# Exploring a nanobody's interface with YunG, swap by swap

The target is the bacterial protein YunG: MDHVQRKQIYEALIKSWSIETSSKWTIENPAKGQCGVTALVVQDIYGGEIKKTKVRKAWHFYNFIDGQRFDFTEAQFNEKLNYMDIESNREEAFADTNEKQYSMLKKKITKELKLSFDS

The starting nanobody, numbered sequentially along its chain: EVQLLESGGGEVQPGGSLRLSCAASGFAEHALVSHWYRQAPGKQREWVSTIISPVKIGYASSVKGRFTISRDNAKNTLYLQMSSLRAEDTAVYYCAKIGFGADDDSLRKYWGQGTLVTVKP

A model of the two together, with the target as the first chain:
Amino acid sequence: MDHVQRKQIYEALIKSWSIETSSKWTIENPAKGQCGVTALVVQDIYGGEIKKTKVRKAWHFYNFIDGQRFDFTEAQFNEKLNYMDIESNREEAFADTNEKQYSMLKKKITKELKLSFDS
Amino acid sequence: EVQLLESGGGEVQPGGSLRLSCAASGFAEHALVSHWYRQAPGKQREWVSTIISPVKIGYASSVKGRFTISRDNAKNTLYLQMSSLRAEDTAVYYCAKIGFGADDDSLRKYWGQGTLVTVKP
């Protein structure tokens, strides 16, 4: 994932995250509770692997693409994370979300990325 | 290097108005998420307001209807217009922004150093 692609997907995510993609969403913390659903949708578009690390008492999911870590939901935390880069998969990430939230984010991201491509 | 510099703080009477500014430099593009926070003496830092590009805006309940967040992308400046100020609004006000630095591929949260607002009793 190059620098341009990373900025484009993050812009699309910020615009698309809502209470419909995570029950913990707030305007102050739009990435709150979005890590599973975001890891799934990013993998749908760019491939790669889903990995996880422990943050306090919960698993935090993110992407590894072409040997690089991409954590688009890191900003939900107020502290620097200790990335353990533990192997994970779609089944584990999906347990952190549901079909309605996943389908909604995928729909919104597809719309946002098509608008970016037309520019 | 990303830098955020707040200004516009000062002393004001109850019911008065102030406009805070946060000048940003060092981002590759304009930050997507911009916040105002405040910290009163002896208290924890609290959220005040957020603006998310393009037009999502939120306020803490304690300031809603009295404070207005805005931005001027041409000047790379975030604003907080404060009106009907009260003694409990006395605090150091911080801006924070999430974005990409011009020389950095990583998405990061950046903080300013703060500007003091004092509402006299």
């Amino acid at each position: 994932m190059d620098h341009v692609q990373r900025k484009q997907i993050y812009e699309a995510l910020i615009k698309s995250w809502s209470i419909e993609t995570s029950s913990k969403w707030t305007i102050e913390n739009p990435a709150k509770g979005q890590c599973g659903v975001t890891a799934l949708v990013v993998q749908d578009i760019y491939g790669g692997e889903i990995k996880k690390t422990k943050v306090r008492k919960a698993w935090h999911f993110y992407n590894f693409i072409d040997g690089q870590r991409f954590d688009f939901t890191e900003a939900q935390f107020n502290e620097k994370l200790n990335y353990m880069d533990i192997e994970s998969n779609r089944e584990e990430a999906f347990a952190d979300t549901n079909e309605k939230q996943y389908s909604m984010l995928k729909k919104k991201i597809t719309k946002e990325l098509k608008l970016s491509f037309d520019s | 290097e990303v830098q955020l510099l707040e200004s516009g703080g000062g002393e004001v009477q109850p019911g008065g108005s102030l406009r805070l500014s946060c000048a940003a430099s060092g981002f590759a593009e304009h930050a997507l998420v911009s916040h105002w926070y405040r910290q009163a003496p002896g208290k924890q830092r609290e959220w005040v307001s957020t603006i998310i590009s393009p037009v999502k805006i939120g306020y803490a309940s304690s300031v809603k209807g009295r404070f207005t967040i805005s931005r001027d992308n041409a000047k790379n400046t975030l604003y907080l217009q404060m009106s009907s100020l009260r003694a409990e609004d006395t605090a150091v006000y911080y801006c924070a922004k999430i974005g990409f630095g011009a020389d950095d591929d990583s998405l990061r949260k950046y903080w300013g150093q703060g500007t003091l607002v004092t509402v006299k009793p």

All structures and binding effects described here come from computer predictions, not from measurements at the bench.

## 1. I52T

Ile52, in the binder's CDR2 loop, rests against target loop residues Ile27 and Pro30. Would I52T help or hurt the predicted interaction?

It hurts badly. The threonine variant has no reliable docking position, probably because this greasy patch needs more hydrocarbon than a small, polar side chain supplies.

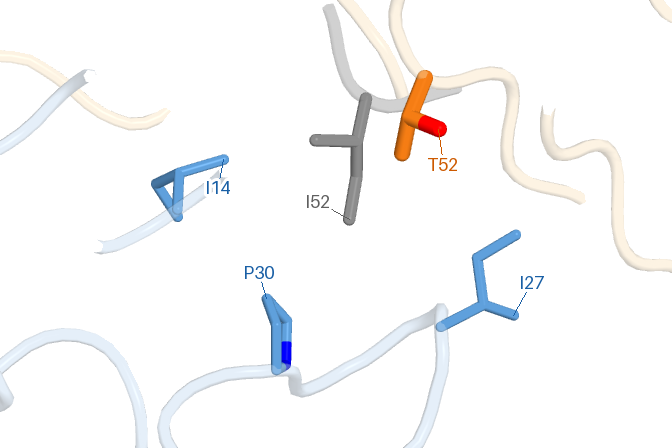
I52T near target Ile14, Ile27 and Pro30, with the old side chain gray, the new one orange and target residues blue. Dashes in these pictures mark polar contacts in a single prediction; the text counts only contacts that most of the models share.

## 2. K109S

Lys109 in the binder's CDR3 only grazes target Asn78. Is predicted binding stronger or weaker with K109S?

Much weaker, and no convincing complex emerges. So faint a contact does not explain so large a loss.

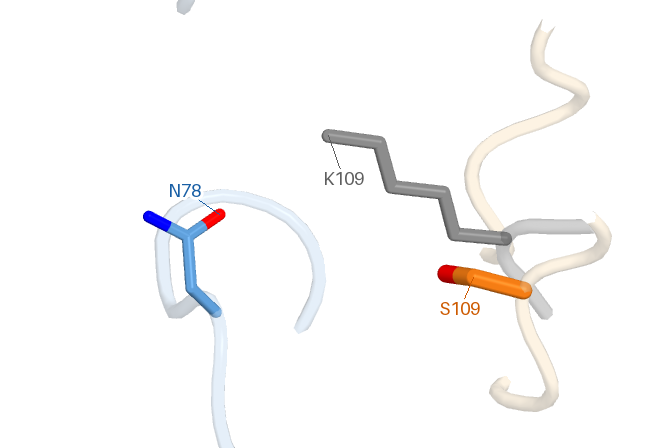
K109S, laid onto the earlier design's pose, beside target Asn78.

## 3. F100I

The binder's Phe100, in CDR3, lies against Arg6, Lys7 and Tyr10 on a target helix. Will F100I let the modelled binder engage more strongly?

No, less strongly. Isoleucine merely brushes target Arg6, suggesting that it cannot cover the surface a flat aromatic ring does.

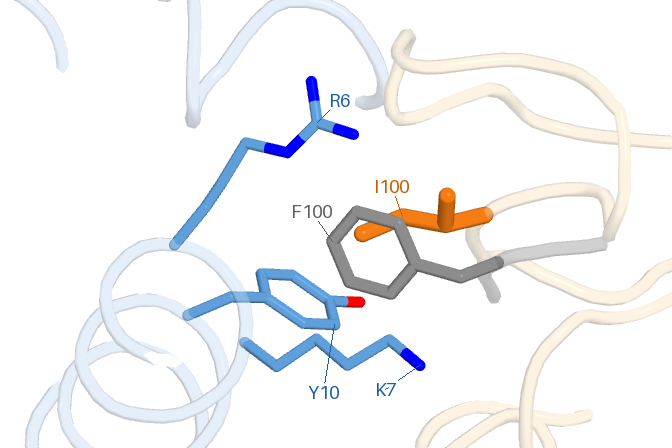
F100I beside target Arg6, Lys7 and Tyr10.

## 4. S53L/I98Y

In the binder, CDR2's Ser53 makes no lasting target contact, while CDR3's Ile98 touches target Ala75. Is YunG predicted to be bound less tightly after S53L/I98Y?

Yes, less tightly. Leu53 finds no steady partner either, while Tyr98 keeps the Ala75 contact and hydrogen-bonds to that residue's backbone. Tyrosine may be too bulky here, but either swap could be responsible.

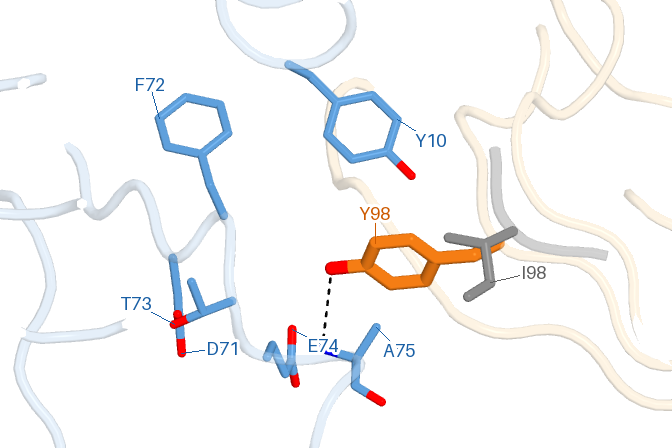
I98Y among target Tyr10 and residues Asp71 through Ala75.

## 5. L32Y

Leu32 in the binder's CDR1 sits on target helix residues Tyr10 and Glu11. Is the L32Y variant predicted to bind worse than the best design so far, still the starting sequence?

No, better, and the swap is carried forward. Tyr32 touches the same two residues. It may suit this partly charged surface because it combines packing with a polar tip.

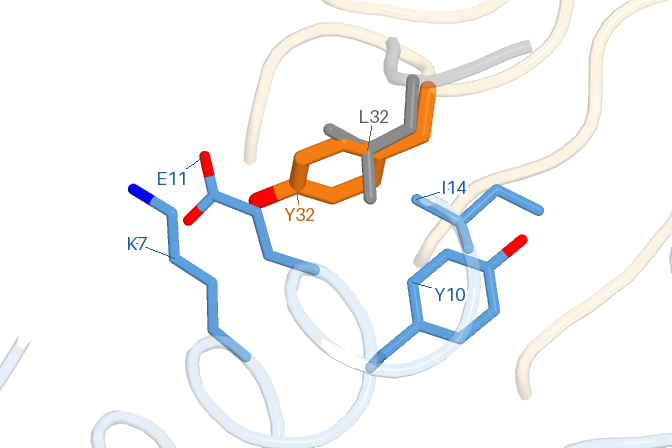
L32Y against target Lys7, Tyr10, Glu11 and Ile14.

## 6. G58R

The binder's Gly58, in CDR2, makes only glancing contact with target Ile27. Is G58R expected to increase affinity?

No, a large decrease is expected. Arg58 does lean on Ile27, but binder Tyr37 loses its packing with target Glu28, and binder Ile52 with target Pro30. Making room for a long side chain probably shifts the neighboring interface.

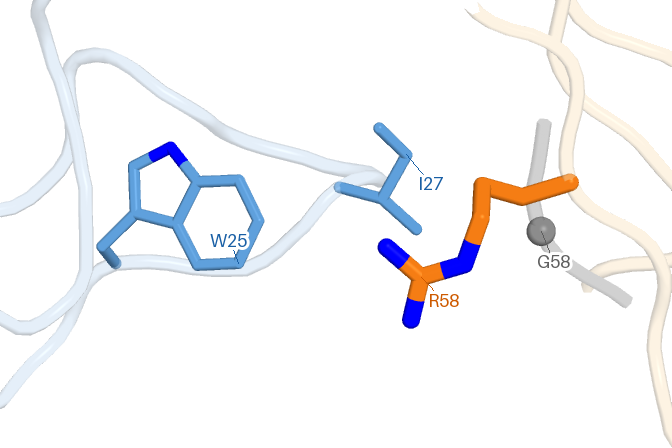
G58R near target Trp25 and Ile27.

## 7. I52E

Binder Ile52 covers target Ile27 and Pro30. Would introducing a charge with I52E help or hurt the modelled interaction?

It hurts severely, leaving the binder without a dependable placement. Burying a carboxylate against nonpolar side chains likely strips away its water and offers nothing in return.

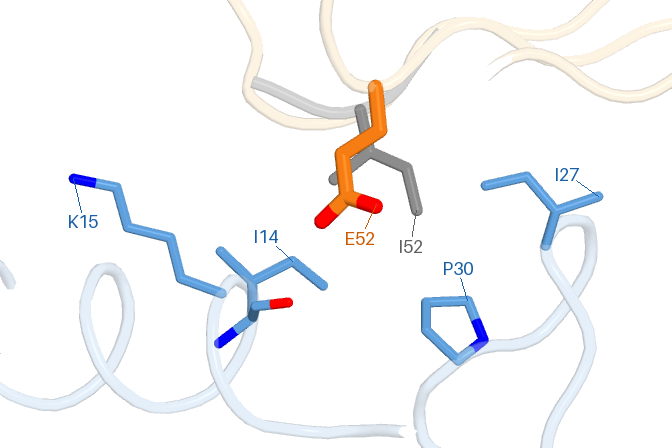
I52E with target Ile14, Lys15, Ile27 and Pro30.

## 8. V33L

Val33 in the binder's CDR1 touches target Ile14. Which word fits the V33L variant's predicted binding, stronger or weaker?

Neither, as it is about equal, so valine stays. Leu33 reaches target Pro30 as well as Ile14. There seems to be room for another carbon, but an extra contact need not bring a benefit.

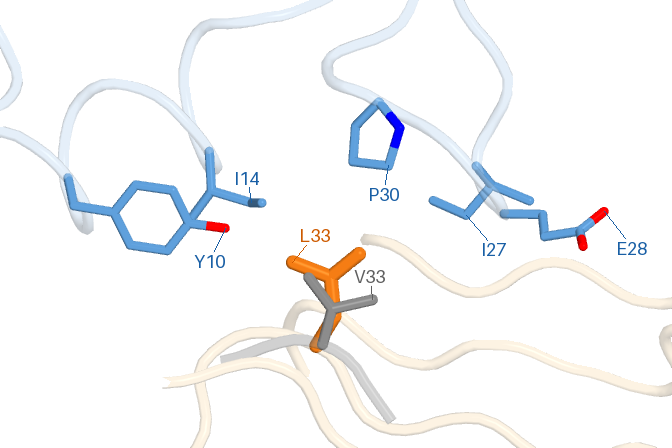
V33L among target Tyr10, Ile14, Ile27, Glu28 and Pro30.

## 9. H35R

The binder's His35, in CDR1, lies against target loop residue Glu28. Will H35R let the binder engage more strongly in the prediction?

No, far less strongly. Arginine could in principle pair with glutamate, yet no trustworthy bound arrangement appears. Perhaps its length cannot fit where the compact histidine ring sits.

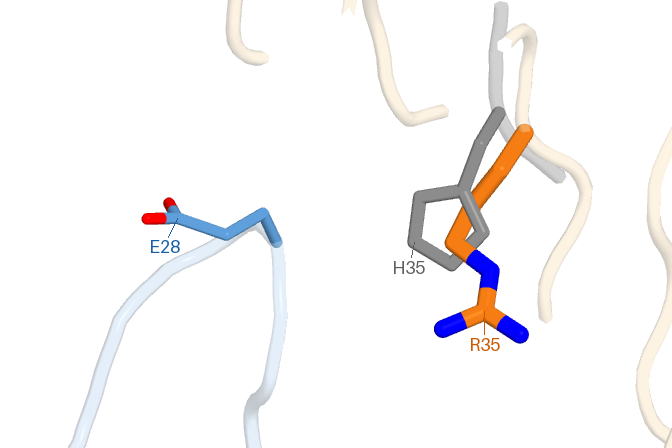
H35R beside target Glu28.

## 10. Y32V

Binder Tyr32 rests on target Tyr10 and Glu11. Will the modelled target be held less tightly after Y32V?

Yes, less tightly. Val32 touches target Glu11 and Ile14 but misses Tyr10. Binder Tyr37 also stops packing against target Glu28, and binder Glu29 ends up near the similarly charged Glu11. A short, nonpolar side chain may offer nothing to offset the missing ring.

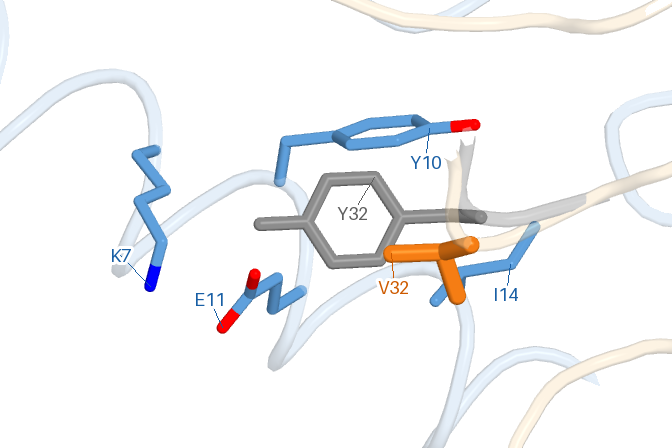
Y32V facing target Lys7, Tyr10, Glu11 and Ile14.

## 11. F100E

In the best design so far, binder Phe100 contacts target Arg6 and Tyr10. Is the F100E variant computed to be worse at binding?

Yes, worse. Glu100 forms a salt bridge with Arg6 but gives up the packing, and binder Glu29 again sits near target Glu11. The charge pair apparently cannot replace an aromatic surface.

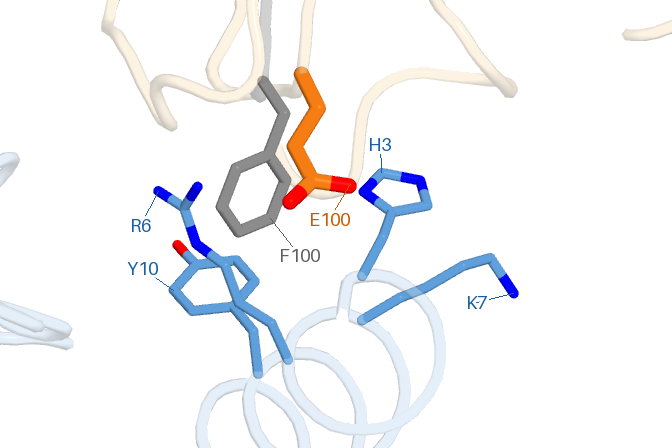
F100E near target His3, Arg6, Lys7 and Tyr10.

## 12. F100W

F100W enlarges the binder ring that meets target Arg6 and Tyr10. Is it expected to increase affinity?

Yes, an increase is expected, and Trp100 joins Tyr32 in the best design so far. Tryptophan keeps both contacts and adds target Phe72, while binder Tyr32 gains a hydrogen bond to target Glu11.

Elsewhere, binder Glu29 loses a salt bridge to target Lys7, and binder Asp105 loses hydrogen bonds to target His3 and Arg6. The broader aromatic packing plausibly outweighs those losses.

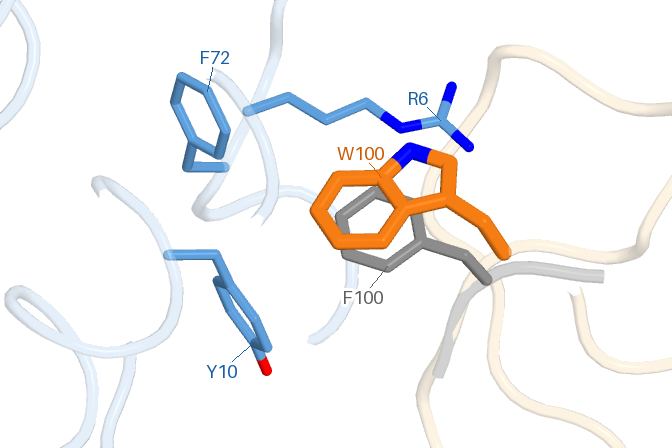
F100W against target Arg6, Tyr10 and Phe72.

## 13. L107V

Leu107 in the binder's CDR3 nestles against target Tyr10 and Phe72. Would L107V help or hurt the computed interaction?

It hurts. Valine keeps Tyr10 but seems too short to reach Phe72. Binder Tyr32 also loses its hydrogen bond to target Glu11, and binder Ile52 its contact with target Ile14.

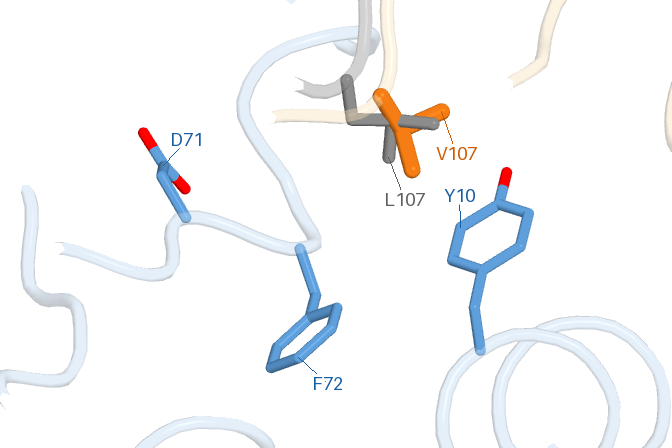
L107V beside target Tyr10, Asp71 and Phe72.

## 14. T50V/I52F

In the binder's CDR2, Thr50 touches target Ile27, and Ile52 spans target Ile14, Ile27 and Pro30. Is predicted binding stronger or weaker with T50V/I52F?

Far weaker, with no well-defined complex. Both replacements are hydrophobic, so greasiness alone seems insufficient. Phenylalanine may be too large, or the threonine hydroxyl may matter, and this step cannot separate the two.

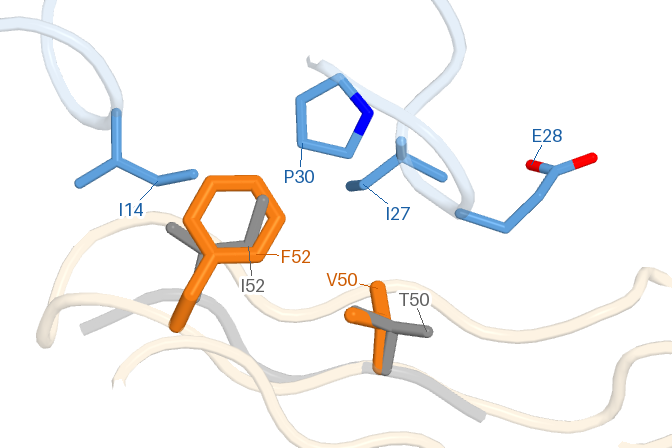
T50V/I52F near target Ile14, Ile27, Glu28 and Pro30.

## 15. Y32K

Binder Tyr32 now lies across target Lys7, Tyr10, Glu11 and Ile14, hydrogen-bonding to Glu11. Will Y32K let the modelled binder engage more strongly?

No, about as strongly, so tyrosine remains. Lys32 touches only Glu11, forming a salt bridge. Binder Lys109 gains a hydrogen bond to target Asn78, while binder Lys56 loses one to the backbone of target Trp17, and binder Ile52 leaves Ile14. Gains and losses may roughly cancel.

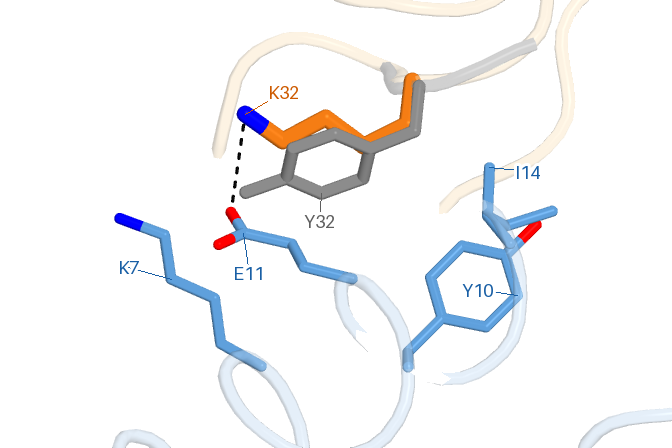
Y32K with target Lys7, Tyr10, Glu11 and Ile14.

## 16. T50Y/G58I

Binder Thr50 presses on target Ile27, which binder Gly58 just skims. Is the target predicted to be bound less tightly after T50Y/G58I?

Yes, much less tightly, and the binder cannot be placed with confidence. Two larger side chains probably crowd this target loop, though neither can be blamed individually.

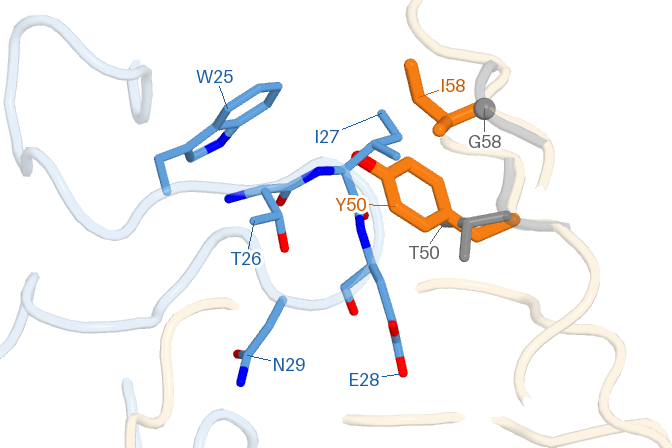
T50Y/G58I, laid onto the earlier design's pose, beside target Trp25 through Asn29.

## 17. Y32D

Y32D puts an acid in place of the binder tyrosine covering target Lys7, Tyr10, Glu11 and Ile14. Is this variant predicted to bind worse than the best design so far?

No, they are comparable, and tyrosine is kept. Asp32 touches Ile14 and forms a salt bridge with Lys7, despite lying near the negative Glu11. With both charges on this helix, either kind of charged side chain can apparently compensate for lost packing.

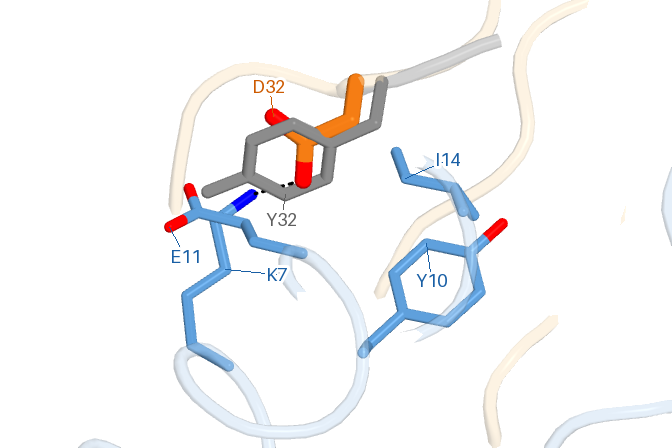
Y32D near target Lys7, Tyr10, Glu11 and Ile14.

## 18. V55D/I98V

The binder's Val55, in CDR2, has no consistent target partner, and its Ile98 meets target Ala75. Is V55D/I98V expected to raise affinity?

Yes, a rise is expected, and both swaps are kept. Asp55 likewise lacks a steady contact, and Val98 still touches Ala75. Binder His30 takes over from Tyr32 in hydrogen-bonding to target Glu11, and binder Lys56 stops touching target Ile27. These shifts do not clearly explain the gain, and neither swap can take sole credit.

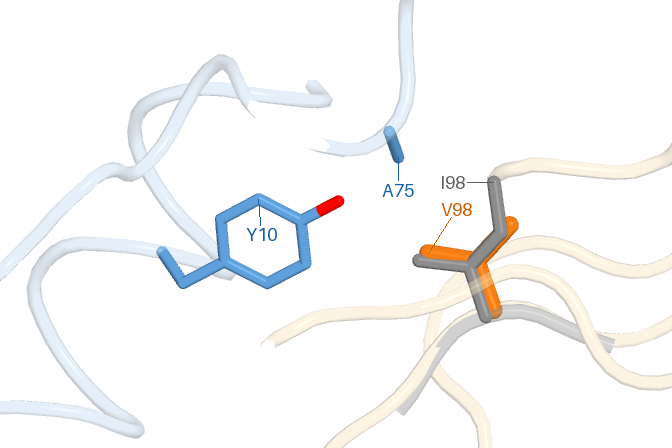
I98V beside target Tyr10 and Ala75.

## What YunG wants from a binder

The top-ranked variant carries L32Y/V55D/I98V/F100W. Its interface is modelled with confidence, and its predicted binding is far better than that of the starting design.

Its sequence is: EVQLLESGGGEVQPGGSLRLSCAASGFAEHAYVSHWYRQAPGKQREWVSTIISPDKIGYASSVKGRFTISRDNAKNTLYLQMSSLRAEDTAVYYCAKVGWGADDDSLRKYWGQGTLVTVKP

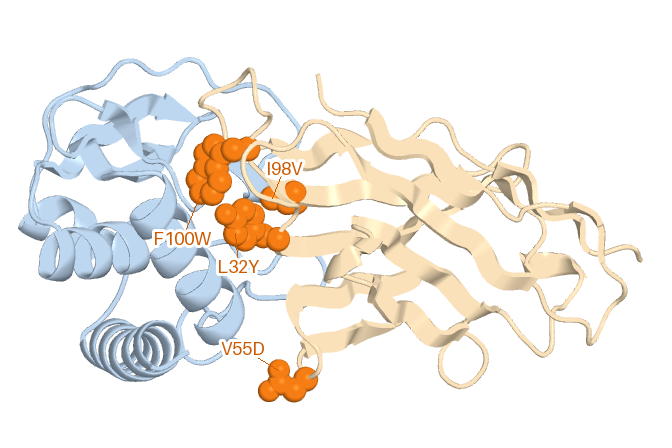
The whole final complex, with the target pale blue, the binder pale orange and side chains that differ from the start as orange spheres.

The predictions favor broad packing around target Tyr10 and Phe72, with tryptophan at binder position 100 and leucine's reach at 107. At binder position 32, they prefer tyrosine, lysine or aspartate to leucine or valine, probably because target Lys7 and Glu11 reward a polar group. Valine and leucine both serve at binder position 33, while Asp55 and Val98 are supported only as a pair.

Against the target loop from Ile27 to Pro30, the predictions favor keeping the binder's close fit: hydrophobic Ile52, compact His35, and small Thr50 and Gly58, alongside the untested framework contacts Tyr37 and Trp47. They also favor keeping binder Lys109, for unclear reasons. They disfavor polar side chains at binder position 52, added bulk against that loop, and giving up the aromatic ring at 100, even for a salt bridge.